# Stepwise changes to a nanobody directed at a UPF0175 family protein

The target was a UPF0175 family protein from Methanomicrobia.

Target sequence: MAETKYVGFRISKNFVAELDELGRIEKKSKSAVIREVFEVGIEEKRKELALELYKKEKASLERAARLAKLSLPDFIDFIESKKVPRDIDVENIKKLLLEELGAEV

Starting nanobody sequence: DVQLVESGGGSVQAGGSLRLSCAASGKTSGVNILGWFRQAPGKEREGVAAGITVDGSTYYADSVKGRFTVSLDNAENTVYLQMNSLKPEDTALYYCAAIRVFRGYRGGYGKLTYWGQGTQVTVSS

A model of the two together, with the target as the first chain:
């Protein structure tokens, strides 16, 4: 059985009402909903913090992925999900490929 | 992750031909480049030939132009290398590579390269 500790805090009445509504929809206790929210929120918070550090050049791409607890490909997916929809330009792909082949640009 | 499985390597006399294939599987939707690199003993890995997945265009290192042909099968996520007029200098471990190009948050471009295990090509005189 995993070790647990008590944590207590105050939240707005609006959040309590939302938790109550979610509990009714899912047919779960308020505490069960809160635990689900914590699990999801911690995951999202780690990803957001990692992205922030990467943006500020305080973490490398590889280190930021580790902080987010994501594989490098999954962290790249996360970074891309935060951009305005835009495909990578074929000319930039070609330039990168020519560099890989040792050809002059 | 992307997984790459190469096949088709072997031994052949100078002037002969070999055909390599590489099947990519896994999270392939973001792969922009499929291609081939090689490494001879005591030398650095060098690019050989590759194609761009979105438009099918192909590009070659000068040392193999006219002799090698790379082709893509996007439906099967497979890249082929037809090697003709082989020379002893082509002897190397040939690696399949898949390159994902992504736009970094800072506006530049980055890449992530996946490598196969390599398949040996030996060309005897």
């Amino acid at each position: 059985m995993a070790e647990t500790k008590y944590v207590g805090f105050r939240i707005s009445k609006n959040f309590v009402a939302e938790l109550d509504e979610l509990g009714r929809i899912e047919k779960k206790s308020k505490s069960a909903v809160i635990r689900e929210v914590f699990e999801v929120g911690i995951e999202e918070k780690r990803k957001e913090l990692a992205l922030e550090l990467y943006k500020k050049e305080k973490a490398s791409l590889e280190r930021a992925a580790r902080l987010a607890k994501l594989s490098l490909p999954d962290f790249i997916d996360f970074i891309e999900s935060k951009k305005v929809p835009r495909d990578i330009d074929v000319e930039n792909i070609k330039k990168l490929l020519l560099e890989e082949l040792g050809a002059e640009v | 992750d992307v997984q790459l499985v190469e096949s088709g390597g072997g031994s052949v006399q100078a002037g002969g031909s070999l055909r390599l294939s590489c099947a990519a599987s896994g999270k392939t939707s973001g792969v922009n480049i499929l291609g081939w690199f090689r490494q001879a003993p005591g030398k650095e890995r060098e690019g050989v030939a590759a194609g761009i997945t979105v438009d099918g265009s192909t590009y070659y290192a000068d040392s193999v132009k006219g002799r090698f042909t790379v082709s893509l099968d996007n439906a099967e996520n497979t890249v082929y290398l037809q090697m003709n007029s082989l020379k002893p200098e082509d002897t190397a471990l040939y690696y399949c590579a898949a390159i994902r190009v992504f736009r970094g948050y800072r506006g530049g471009y980055g890449k992530l390269t996946y490598w196969g295990q390599g398949t040996q090509v030996t060309v005897s005189s």

All structures and binding effects described here were computed, not measured, and would need to be confirmed by experiment.

## The CDR loops and the target helices

Step 1 applied I33L/Y59F to the starting binder, in which Ile33 of CDR1 lay against target Ile93 and Leu97, and Tyr59 of CDR2 against target Lys94, Leu97 and Leu98. The pair was expected to weaken the complex. No reliable binding pose emerged, so neither change could be singled out, and the starting design remained the incumbent.

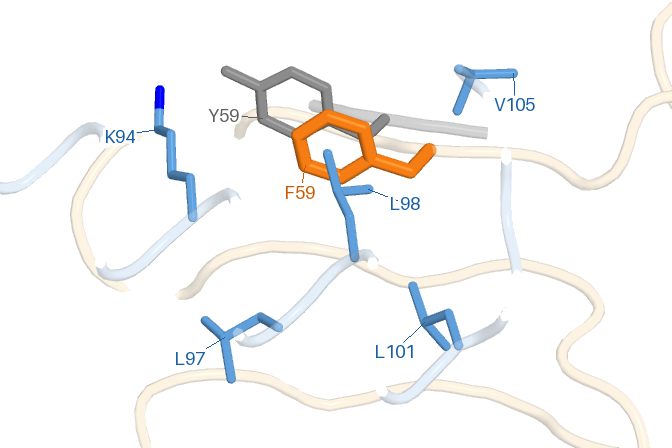
Y59F near target Lys94, Leu97 and Leu98, with the old side chain gray, the new one orange and target residues blue. In every panel, a dashed line is a polar contact in that particular model; a bond that most other predictions lack is treated as absent in the text.

Step 2 introduced S29T/R100K. Binder Ser29 had no consistent target contact, while Arg100 of CDR3 touched target Ile76 and formed salt bridges with Asp77 and Glu80. With these changes applied, modelled binding strengthened, and the variant became the incumbent. Thr29 only grazed target Glu80, whereas Lys100 packed against it and kept that salt bridge. The pose shifted: binder Gly30 and Asn32 gained hydrogen bonds to target Arg86, and binder Lys27 lost its bridge to target Asp74. This reseating may explain the gain, though neither change was tested alone.

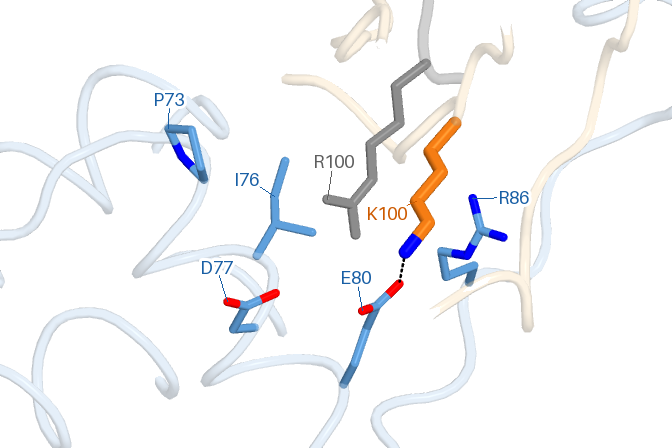
R100K beside target Ile76, Asp77, Glu80 and Arg86.

Step 3 tested T29R/L112I, where binder Thr29 had grazed target Glu80 and Leu112 had rested on target Pro73 and Ile76. Predicted affinity stayed about the same, and the incumbent was retained. Both new residues reproduced the old contacts. Arg29 formed no salt bridge, and isoleucine apparently served much as leucine had on this nonpolar patch.

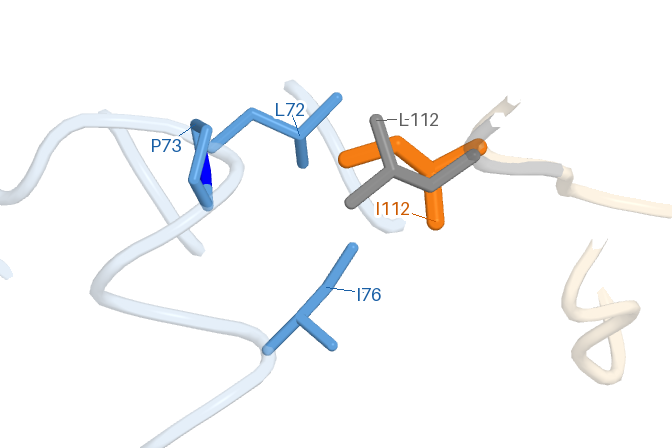
L112I beside target Leu72, Pro73 and Ile76.

Step 4, K27R/K100R, replaced the binder lysines that formed salt bridges with target Asp77 and Glu80, respectively. The exchange was expected to weaken the complex and was dropped. The variant could not be placed with confidence. Since charge was conserved, the bulkier guanidinium group may have fitted less well at one or both sites.

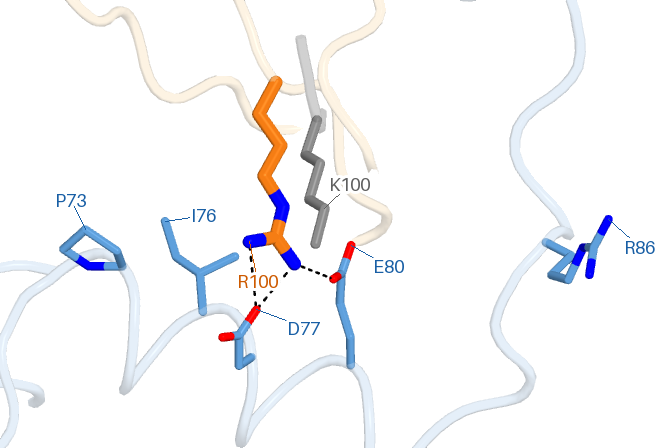
K100R beside target Asp77, Glu80 and Arg86.

## CDR2 and the middle of CDR3

Step 5 combined I52L/F102Y. Binder Ile52 had contacted target Ile93, Lys94 and Leu97, and Phe102 had contacted target Leu61, Ile76 and Arg86. When both were applied, modelled binding persisted essentially unchanged, so the incumbent stood. Leu52 kept the same partners, while Tyr102 added packing on target Ile79 and a hydrogen bond to Glu80. The cost of removing water from the new hydroxyl may have offset those additions.

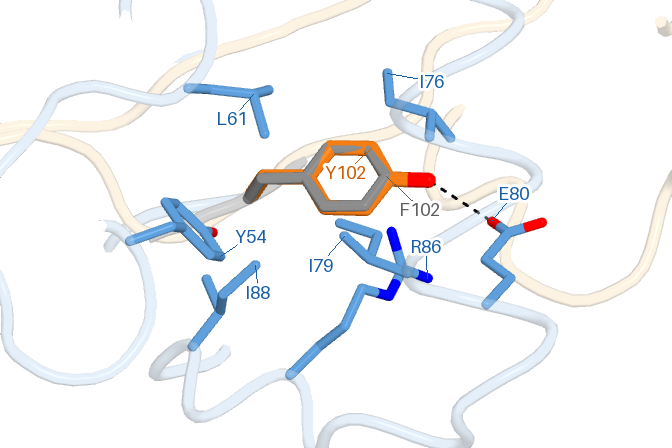
F102Y among target Leu61, Ile76, Ile79, Glu80 and Arg86.

Step 6 made I52M/Y105E, altering binder Ile52 again together with Tyr105, which lay along target Glu57 to Ser60. Predicted affinity improved, and both changes were carried forward. Met52 touched target Ile93 and Lys94 but no longer Leu97. Glu105 formed a salt bridge with target Arg66 and a backbone hydrogen bond to Glu62, despite the latter's like charge. These polar contacts plausibly outweighed the repulsion, although Met52 may also have contributed.

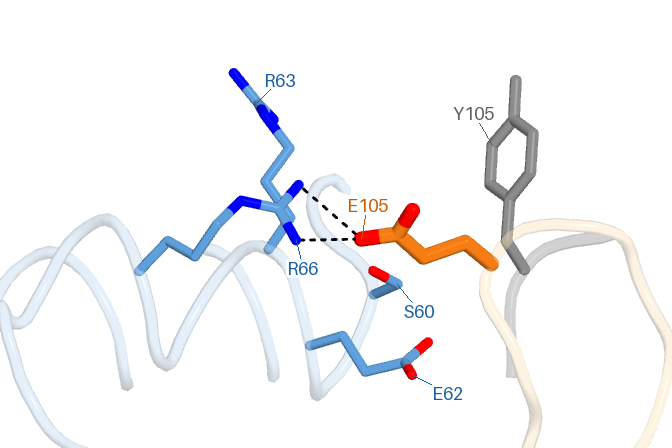
Y105E near target Ser60, Glu62 and Arg66, with the old binder laid onto the new pose.

Step 7 was the single change Y109T. Binder Tyr109 had packed against target Ile88 and Asn92 and hydrogen-bonded to the latter. The change was expected to strengthen the complex, and it entered the incumbent. Thr109 gave up those contacts and rested on target Leu96 instead. A compact side chain probably let CDR3 settle more comfortably against this helix, even at the price of a hydrogen bond.

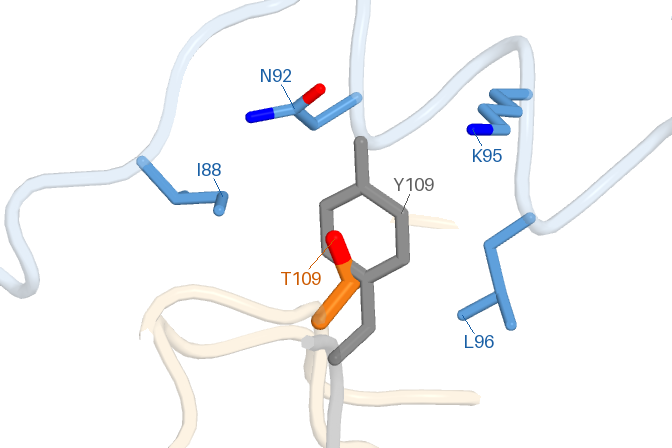
Y109T beside target Ile88, Asn92 and Leu96.

Step 8 introduced Y59N/G104I. Binder Tyr59 had covered target Lys94, Leu97 and Leu98, while Gly104 only brushed target Glu62. With the pair in place, modelled binding weakened, and it was not kept. Asn59 no longer reached Lys94, Ile104 gained no real packing, and binder Glu105 lost its bonds to target Glu62 and Arg66. Loss of the aromatic ring, a less flexible CDR3, or both could have been responsible.

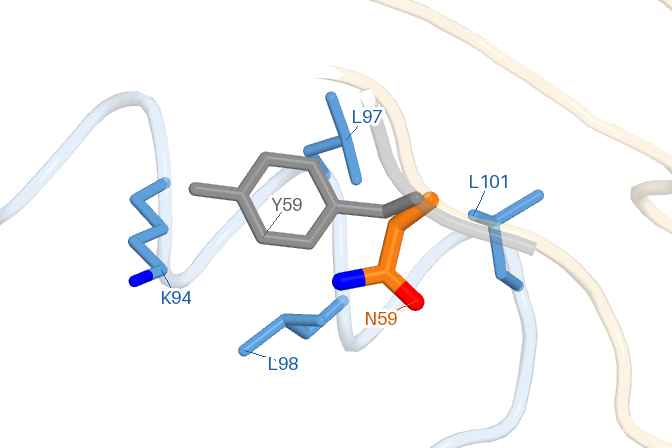
Y59N beside target Lys94, Leu97 and Leu98.

## CDR3 and the charged target surface

Step 9 tested E105R/G108T. Binder Glu105 had engaged target Ser60, Glu62 and Arg66, whereas Gly108 had no lasting contact. Predicted affinity fell sharply, and the incumbent was retained. Arg105 scarcely reached Ser60, Thr108 found no partner, and binder Phe102 left target Glu62 and Leu72. Reversing the charge that had paired with Arg66 was the likely cause, though this step could not separate the changes.

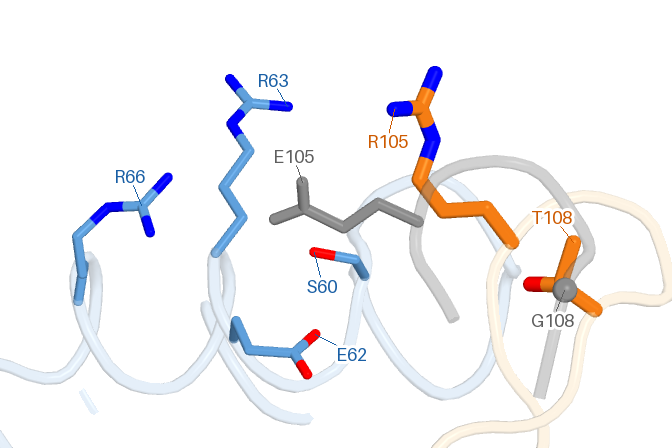
E105R/G108T with target Ser60, Glu62, Arg63 and Arg66.

Step 10 applied K100Y/G104K, replacing the binder lysine bridged to target Glu80 and the glycine next to target Glu62. The pair was expected to weaken the complex and was set aside. Tyr100 lay against target Pro73 and Ile76, and Lys104 made only marginal contact with Glu62. The new packing apparently did not repay the lost salt bridge, although removing the glycine may have carried its own cost.

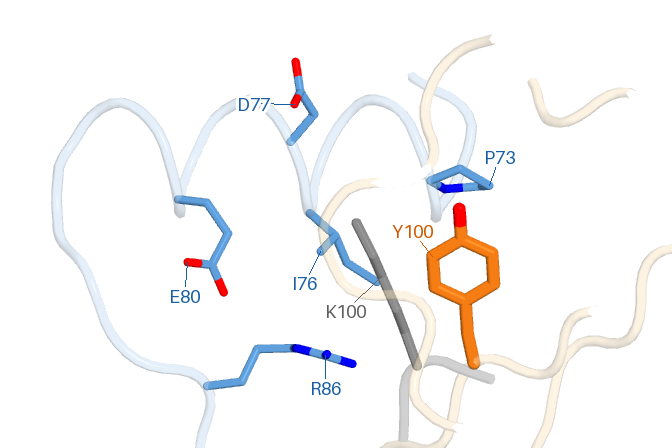
K100Y beside target Pro73, Ile76 and Glu80.

Step 11 made I33M/E105D, where binder Ile33 had rested on target Ile93 and Leu97, and Glu105 had bonded to target Glu62 and Arg66. Once these were applied, modelled binding weakened greatly, and the incumbent stood. No dependable pose was obtained. Aspartate may have been too short to serve as glutamate did, or methionine may have fitted the helix poorly.

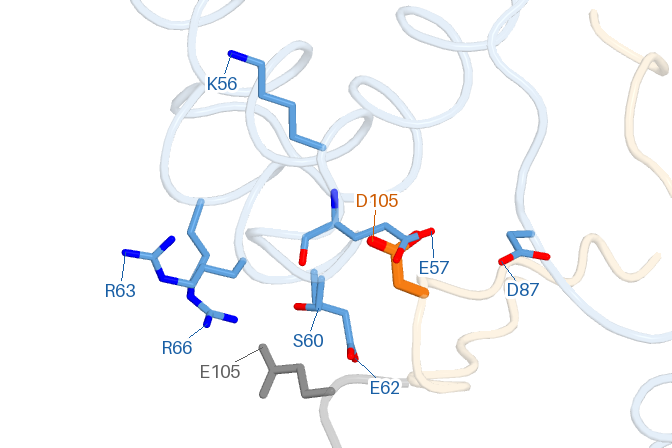
E105D near target Ser60, Glu62 and Arg66, with the variant laid onto the earlier design's pose.

Step 12 examined E105R alone, again replacing the binder's partner for target Arg66. Predicted affinity dropped steeply, and the change was rejected. Arg105 packed only against target Ser60, and binder Phe102 again lost target Glu62 and Leu72. E105R was thus sufficient for a large loss without G108T, consistent with a preference for negative charge near Arg66.

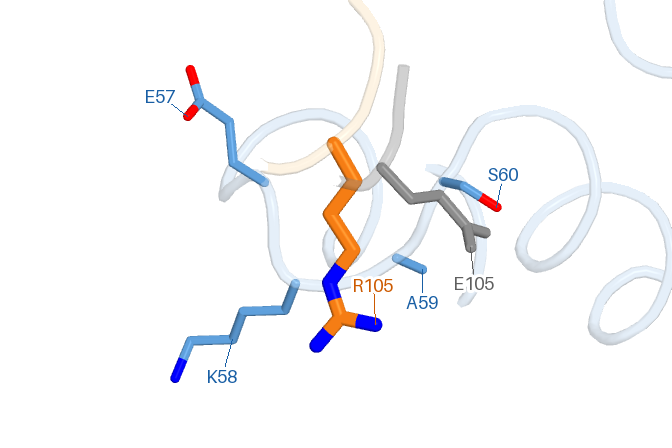
E105R near target Glu57, Lys58, Ala59 and Ser60, with the old binder laid onto the new pose.

## Around target Pro73 and the Arg86 loop

Step 13 introduced L112S at the binder leucine that rested on target Pro73. The change was expected to weaken the complex severely and was not adopted. Ser112 held no stable contact, and binder Val101 lost its packing on target Ile88. Given that isoleucine had been tolerated in step 3, the position appeared to need nonpolar bulk that serine lacked.

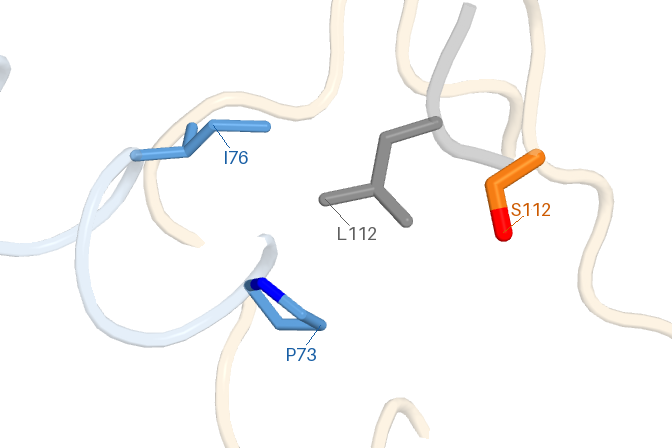
L112S beside target Pro73 and Ile76.

Step 14 combined G30R/I99Y. Binder Gly30 had made a backbone hydrogen bond to target Arg86, and Ile99 had lightly touched target Leu96 and Glu100. With both applied, modelled binding became far weaker, leaving the incumbent in place. The pose was too uncertain to interpret. Crowding by either larger side chain was possible, as was repulsion between the new arginine and Arg86.

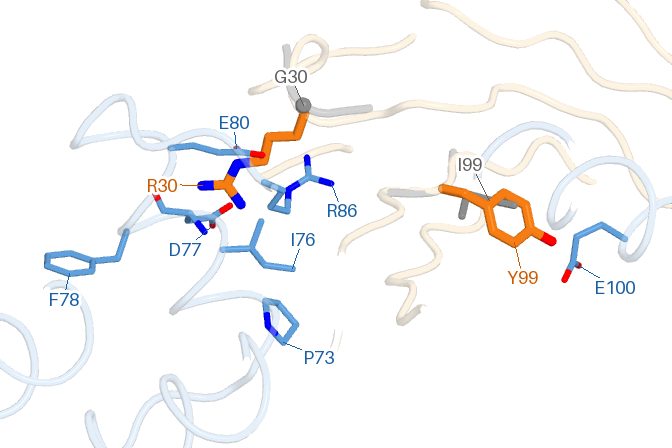
G30R/I99Y with target Glu80, Arg86 and Glu100, the variant being laid onto the earlier design's pose.

Step 15 tested R103Q. Binder Arg103 had packed against target Asp87, forming a salt bridge with its side chain and a hydrogen bond to its backbone. Predicted affinity was much reduced, and the change was discarded. Gln103 merely skimmed target Ile88. Glutamine can donate hydrogen bonds, but it presumably lacked the charge and reach needed to hold Asp87.

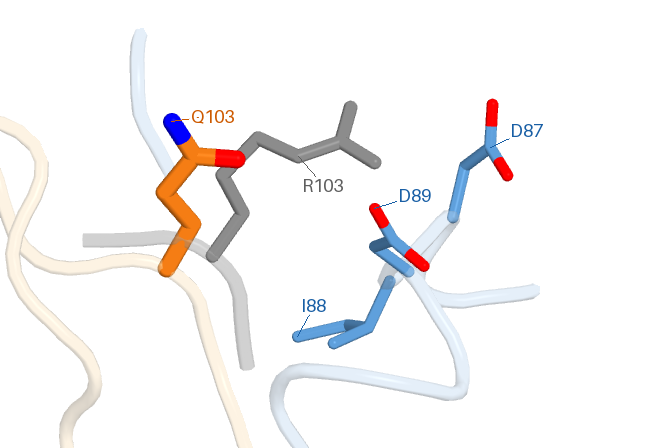
R103Q beside target Asp87, Ile88 and Asp89.

Step 16 made G51Q/Y114F at binder positions that were only in slight contact with target Leu97 and Pro73, respectively. The pair was expected to weaken the complex greatly and was not kept. Gln51 still only grazed Leu97, Phe114 had no steady partner, and binder Asp1 lost a backbone hydrogen bond to target Asp77. These small differences did not explain the size of the loss.

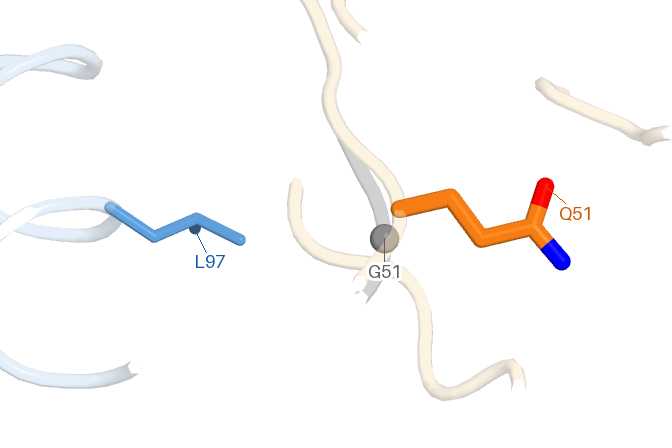
G51Q beside target Leu97.

Step 17, G30A, added a methyl group to the binder glycine whose backbone bonded to target Arg86. When it was applied, modelled binding weakened sharply, and the incumbent was retained. Ala30 preserved that bond, but binder Arg103 lost its salt bridge to target Asp87, and Phe102 moved from target Glu62 and Leu72 to Ile76. Glycine may have permitted a close approach or backbone shape on which the seating of CDR3 depended.

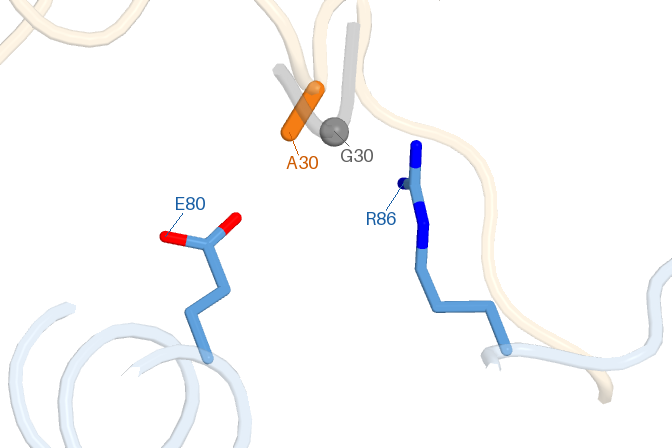
G30A beside target Glu80 and Arg86.

Step 18 introduced G51K/V101L. Binder Gly51 had brushed target Leu97, while Val101 had nestled among target Ile88, Ile93 and Leu96 and made a backbone hydrogen bond to Arg86. Predicted affinity declined greatly, and neither change was kept. Without a credible pose, the cause remained uncertain. Leucine may have overfilled the valine site, or position 51 may have had no room for a large side chain, which would also fit step 16.

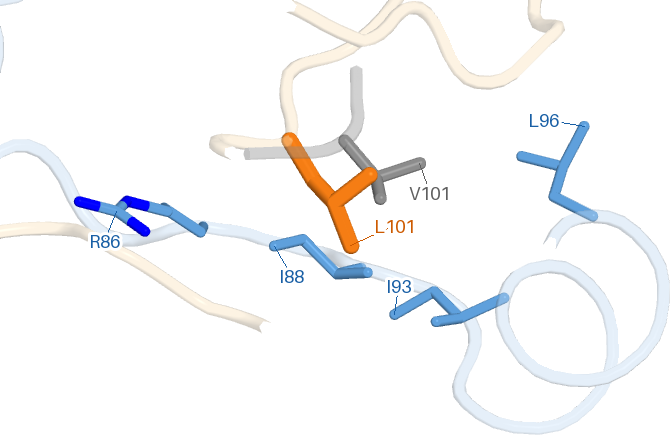
V101L among target Arg86, Ile88, Ile93 and Leu96.

Step 19 applied K100E to the binder lysine paired with target Glu80. The change was expected to weaken the complex substantially and was rejected. Glu100 made only glancing contact with target Ile76 and Arg86, and binder Glu105 lost its backbone hydrogen bond to target Glu62. Besides forfeiting the salt bridge, the new carboxylate was probably repelled by target Asp77 and Glu80.

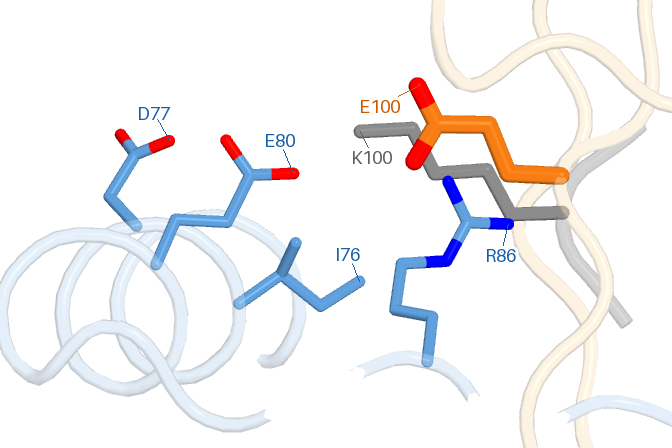
K100E beside target Ile76, Asp77, Glu80 and Arg86.

## The interface as a whole

The best design was the incumbent established in step 7, carrying S29T/I52M/R100K/Y105E/Y109T. It was predicted to bind far better than the starting nanobody, with moderate confidence in the modelled interface.

Final nanobody sequence: DVQLVESGGGSVQAGGSLRLSCAASGKTTGVNILGWFRQAPGKEREGVAAGMTVDGSTYYADSVKGRFTVSLDNAENTVYLQMNSLKPEDTALYYCAAIKVFRGERGGTGKLTYWGQGTQVTVSS

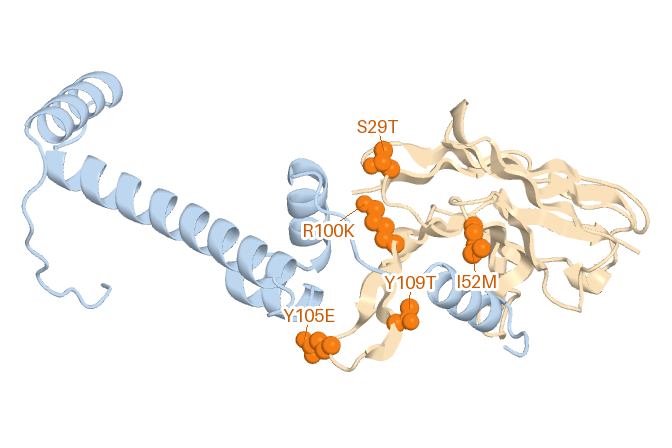
The final complex, with the target pale blue, the binder pale orange and the side chains that differ from the start as orange spheres.

The predictions favored a binder that covered the target's nonpolar surface at Ile88, Ile93, Leu96, Leu97 and Leu98, using Ile33, Met52, Tyr59, Val101 and a compact Thr109. They also favored leucine or isoleucine at binder position 112, against target Pro73, and tolerated phenylalanine or tyrosine at 102, against target Leu61. Around this packing they preferred complementary charges: binder Lys100 with target Glu80, binder Arg103 with target Asp87, and binder Glu105 with target Arg66.

The clearest things to avoid, each shown by a single change, were reversing the charge at binder position 100 or 105, replacing Arg103 with neutral glutamine, shrinking Leu112 to serine, and adding even a methyl group to Gly30. The predictions also leaned toward glycine at binder positions 51 and 104 and toward lysine over arginine at 100, though those preferences rested on paired changes.